# Mutations in a minibinder against an HxlR-type protein

The target was an HTH hxlR-type domain-containing protein from Bacillota.

Target sequence: MENNCCGFSCPVEATIQLIGGKYKAVILWHLMNKTLRYSEIHKLIPKATDKMLAQQLRELEKDGLINRKVYPVVPPKTEYSLTEFGKTLTPILDELCNWGENYLLQK

Starting binder sequence: MSALELFTMLENMNSRELRGALRMVRAGGRRDARRIRRELGGERRRRALRSLAMKIRAFELLLEWYIRQSEEMEAEEEEAAG

None of these binders was made or assayed, so every structure and outcome here is a computed prediction.

## Round 1: R31L

With R31L, the design ranked about the same as the start, which remained the baseline. The mutation replaced a charged arginine on the binder's second helix with a hydrophobic leucine. Neither version could be placed reliably on the target, so there were no contacts to compare.

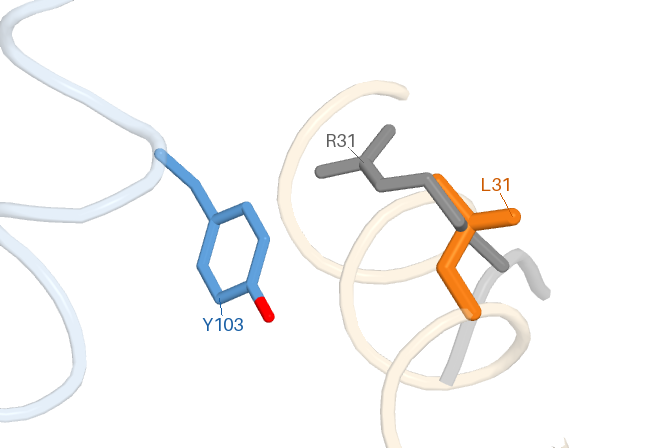
R31L is shown with target Tyr103, with the old side chain in gray, the new one in orange and the target's residue in blue. The close-ups each come from a single predicted structure, whose polar contacts are dashed; some don't hold up in repeat predictions, and the text doesn't count them.

## Round 2: Q69D

Q69D left computed binding essentially unchanged and was set aside. A neutral glutamine on the binder's third helix became a shorter, negatively charged aspartate. The binder's position on the target was still uncertain, so neither side chain could be assigned a partner.

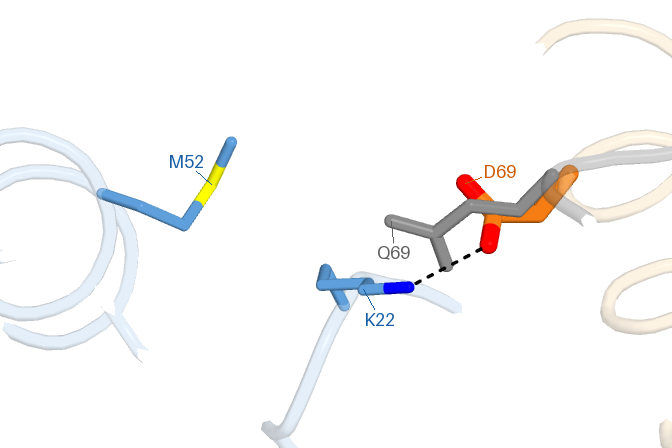
Q69D appears with target Lys22 and Met52.

## Round 3: A21E

The calculation was indifferent to A21E, and the baseline stayed as it was. In this variant's model, Glu21 on the binder's second helix lay against target Leu105 and hydrogen-bonded to its backbone. The starting design offered no dependable contacts for comparison. A plausible hydrogen bond in a model was thus no guarantee of a better ranking.

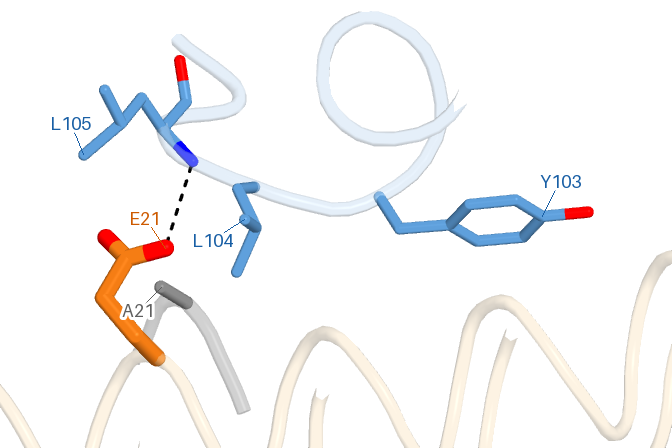
A21E is drawn with target Tyr103, Leu104 and Leu105.

## Round 4: L6F

L6F ranked better and became the baseline. The leucine version had no reliable placement, whereas Phe6, on the binder's first helix, settled against Cys97, Gly100 and Leu104 along a target helix. Glycine has no side chain and can leave a shallow hollow on a helix surface. The broad aromatic ring probably covered that spot more fully than leucine could, helping to seat the binder.

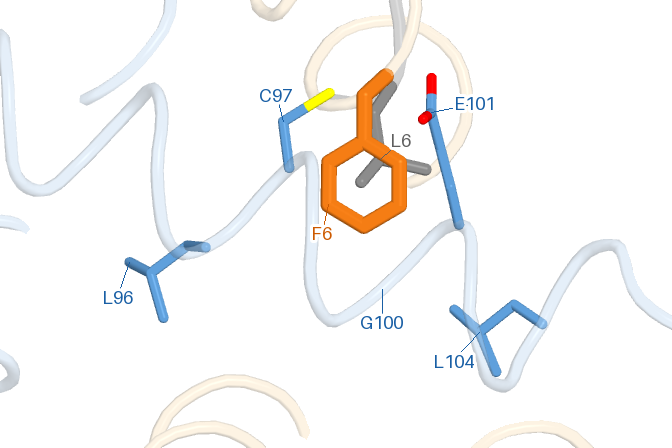
L6F is shown with target residues including Cys97, Gly100 and Leu104.

## Round 5: Q69D

When Q69D was tried again, now alongside Phe6, computed binding went up, and the mutation was kept. Binder Gln69 had contacted target Gly21 and Lys22 and hydrogen-bonded to the Lys22 backbone. Asp69 gave up Gly21 but preserved both interactions with Lys22. Elsewhere, binder Ser70 gained a hydrogen bond to that lysine, and binder Asn12 came against target Lys47.

A negative charge plausibly suited this lysine-bearing loop, although no salt bridge appeared. The contrast with round 2 suggested that the aspartate could help only once Phe6 had seated the binder.

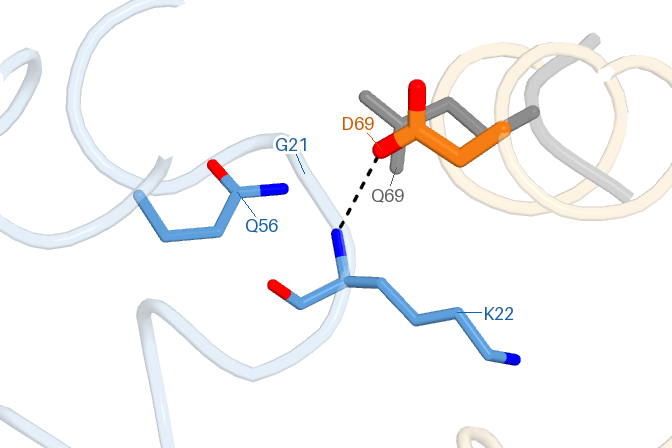
Q69D is pictured with target Gly21, Lys22 and Gln56.

## Round 6: R50L

R50L made no appreciable difference to the ranking and was not retained. Arg50, on the binder's third helix, had rested against target Phe8, while leucine found no consistent partner. The salt bridge from binder Arg57 to target Glu13 also disappeared. Apparently neither interaction was essential in this setting.

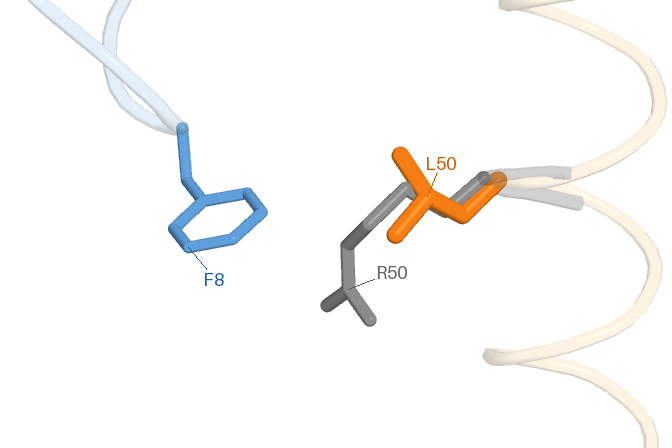
R50L appears with target Phe8.

## Round 7: K55V

Computed binding held steady with K55V, so the baseline kept its lysine. Both side chains at this position on the binder's third helix lay against target Trp99. Lysine has a hydrocarbon stem beneath its charged tip, and valine may simply have offered the tryptophan ring a comparable nonpolar surface.

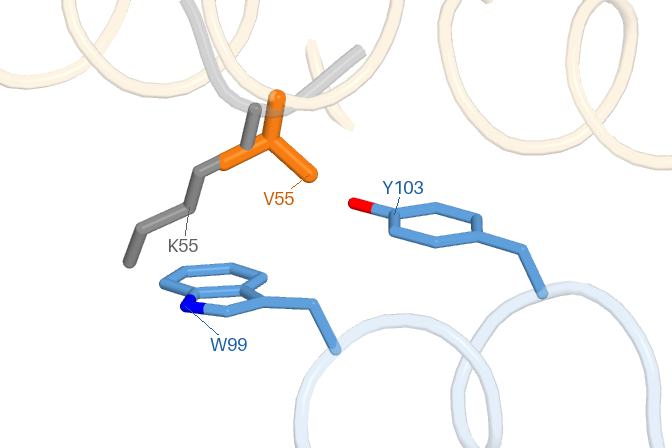
K55V is drawn with target Trp99 and Tyr103.

## Round 8: M24Y

M24Y was disfavored by the calculation and dropped. Met24, on the binder's second helix, had fitted against target Leu104, but tyrosine only grazed that residue and neighboring Tyr103. Binder Asn12 also lost its packing against target Lys47. Flexible methionine could probably follow the leucine's shape in a way that a rigid ring could not.

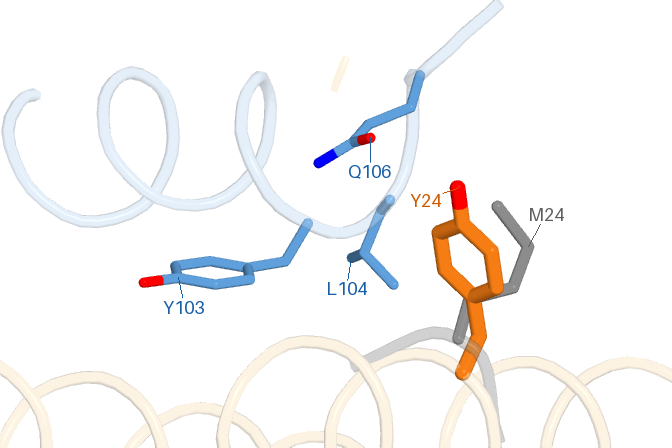
M24Y is shown with target Tyr103, Leu104 and Gln106.

## Round 9: N12Q

N12Q ranked level with the baseline and was not adopted. Asn12, on the binder's first helix, had both leaned on target Lys47 and hydrogen-bonded to it. Glutamine, with the same amide on a chain one carbon longer, made only glancing contact. The unchanged ranking suggested that this polar interaction contributed little.

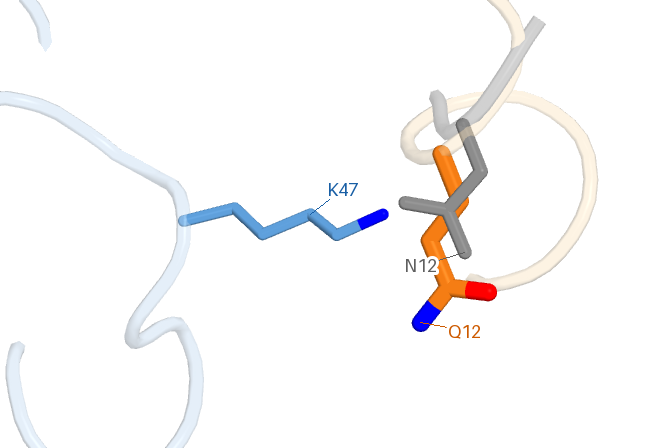
N12Q is pictured with target Lys47.

## Round 10: L62R

Computed binding went down sharply with L62R, and the mutation was discarded. Leu62, on the binder's third helix, had only brushed target Ile16, yet with arginine there the whole binder lost its reliable placement. That light contact alone could not explain so large an effect. A likely reason was that a long, charged side chain could not be accommodated beside a nonpolar part of the interface.

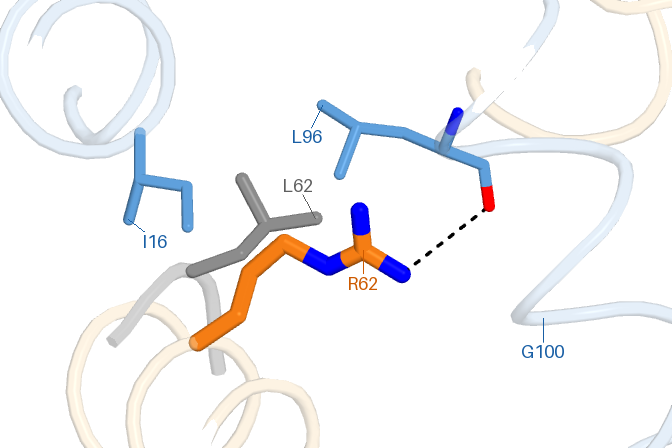
L62R appears with target Ile16, Leu96 and Gly100.

## Round 11: A21L

A21L ranked worse, so alanine stayed. Binder Ala21 had scarcely reached target Leu104, whereas leucine made full contact, and binder Leu62 also closed against target Ile16. However, binder Met1 and Met9 both lost contact with target Leu105, and binder Asn12 no longer rested against target Lys47. The larger hydrophobic side chain may have shifted the binder, improving the local fit at the first helix's expense.

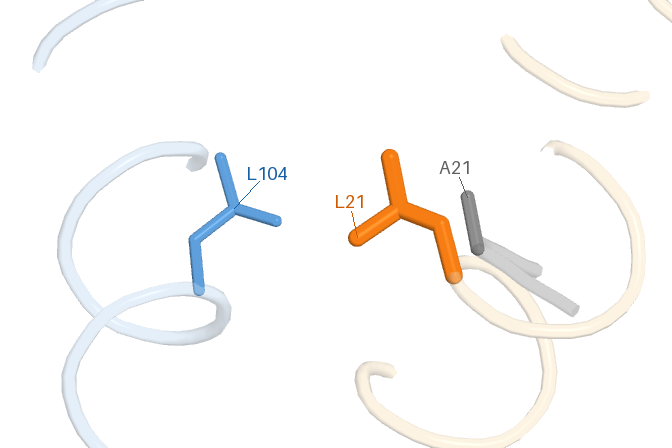
A21L is drawn with target Leu104.

## Round 12: M54G

The calculation neither favored nor disfavored M54G, and the baseline was unchanged. Met54, on the binder's third helix, had touched target Val12, while glycine held no lasting contact. Packing between binder Asn12 and target Lys47 was lost as well. Since the whole side chain could go without a clear penalty, its contact with Val12 was probably dispensable.

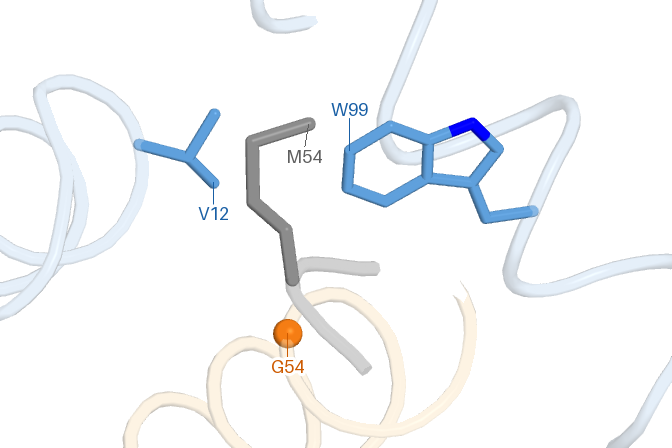
M54G is shown with target Val12 and Trp99.

## Round 13: M9V

M9V left the ranking about where it was and was not carried forward. Met9, on the binder's first helix, had lain against target Leu105, which the shorter valine hardly reached. Meanwhile, binder Phe6 picked up a contact with Leu105, and binder Met73 met target Tyr23. These gains may have offset the loss.

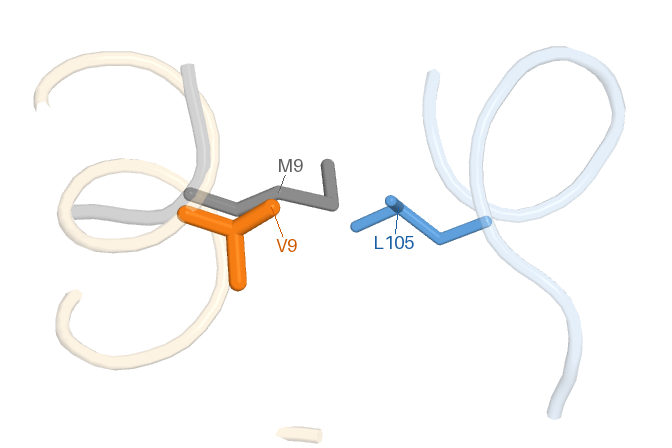
M9V is pictured with target Leu105.

## Round 14: F59L

With F59L, computed binding went up by a large margin, making this variant the baseline. Phe59, on the binder's third helix, had contacted target Leu96, Trp99 and Gly100. Leucine kept the latter two and exchanged Leu96 for Tyr103. Elsewhere, binder Ala3, Glu11 and Ala21 gained packing against target Leu93, Lys22 and Leu104, respectively, while binder Asn12 lost its packing against target Lys47.

Such widespread gains suggested that the bulky ring had been propping the surfaces apart. The opposite swap had helped at binder position 6, so the preferred size seemed to depend on the room at each site.

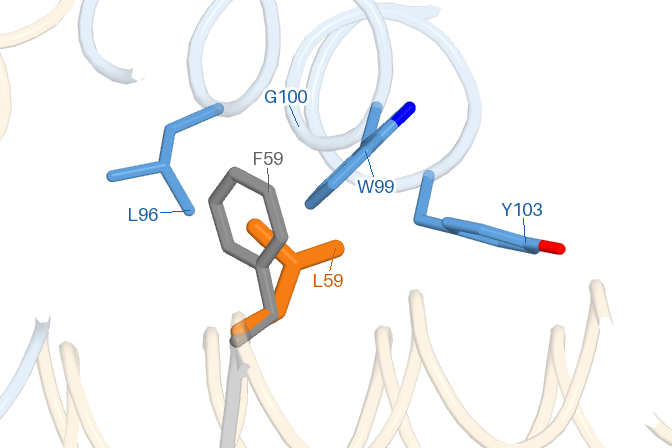
F59L appears with target Leu96, Trp99, Gly100 and Tyr103.

## Round 15: A3K

The calculation disfavored A3K, and it was not kept. Ala3, on the binder's first helix, had sat against target Leu93. Lysine instead reached target Trp29, Asp94 and Cys97, forming a salt bridge with Asp94, while binder Trp65 lost contact with target Gln17. The new ion pair may not have repaid the cost of fitting a long, charged side chain where a methyl group had sufficed.

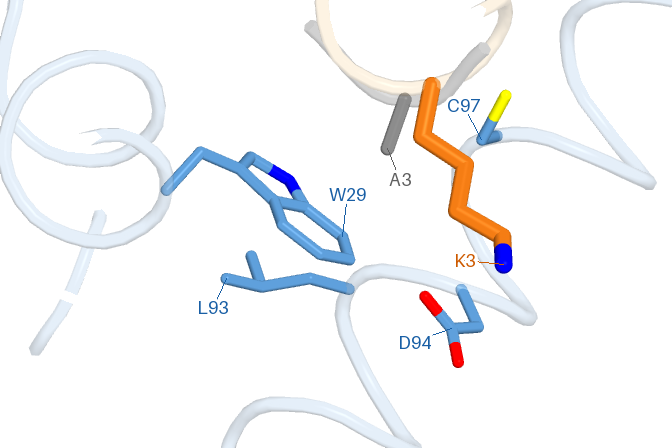
A3K is drawn with target Trp29, Leu93, Asp94 and Cys97.

## Round 16: M54W

M54W ranked worse and was dropped. In this baseline, binder Met54 touched target Val12 and Trp99, but tryptophan retained only Val12. Binder Ala3 also parted from target Leu93, and the salt bridge from binder Glu76 to target Lys51 was lost. Glycine had been tolerated here in an earlier baseline, so the likely problem was excess bulk disturbing the wider fit.

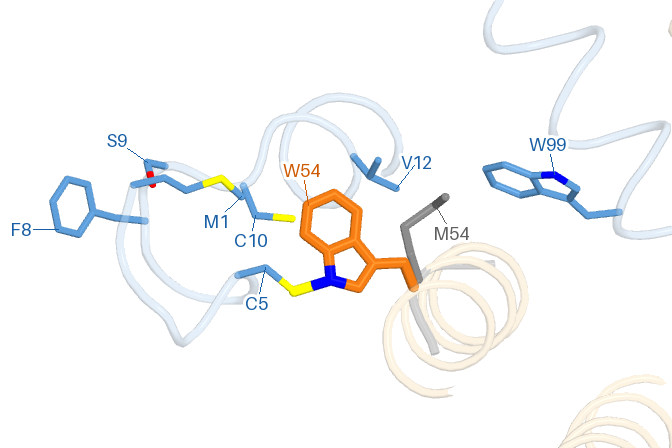
M54W is shown with target residues including Phe8, Val12 and Trp99.

## The final design

The best design was the baseline from round 14, which carried L6F, Q69D and F59L. It ranked far better than the start, and its interface was predicted with confidence.

Final binder sequence: MSALEFFTMLENMNSRELRGALRMVRAGGRRDARRIRRELGGERRRRALRSLAMKIRALELLLEWYIRDSEEMEAEEEEAAG

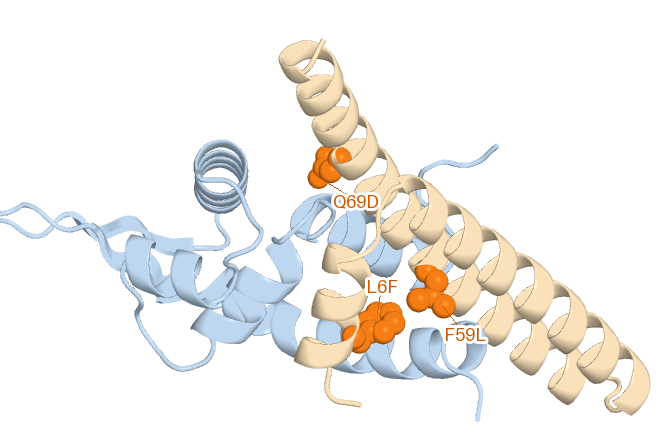
The whole final complex is shown with the target in pale blue, the binder in pale orange and the side chains that differ from the start as orange spheres.

## What the predictions favored for this target

The predictions chiefly favored a well-fitted hydrophobic surface against the target helix that includes Leu93 through Leu104. On the binder, that meant aromatic Phe6 over target Cys97, Gly100 and Leu104, and the smaller aliphatic Leu59 against target Trp99, Gly100 and Tyr103. Flexible methionine was preferred to tyrosine at binder position 24, and small alanine to lysine at 3 and leucine at 21.

At the target's Lys22 loop, the calculation favored a short, acidic side chain at binder position 69 once Phe6 was present. Binder Glu11, Tyr66, Ser70 and Met73 also surrounded that lysine, while binder Leu4 and Phe7 covered largely nonpolar surface elsewhere. None of those positions was varied, so their individual importance remained unknown.

Binder positions 9, 12, 50 and 55 tolerated the substitutions tried, without predicted gain. The clearest thing to avoid was arginine in place of binder Leu62, followed by the bulkier replacements Lys3, Leu21, Tyr24 and Trp54. Overall, the predictions favored side chains that let the whole binder sit well, and an added local contact could still accompany a worse ranking when others were lost.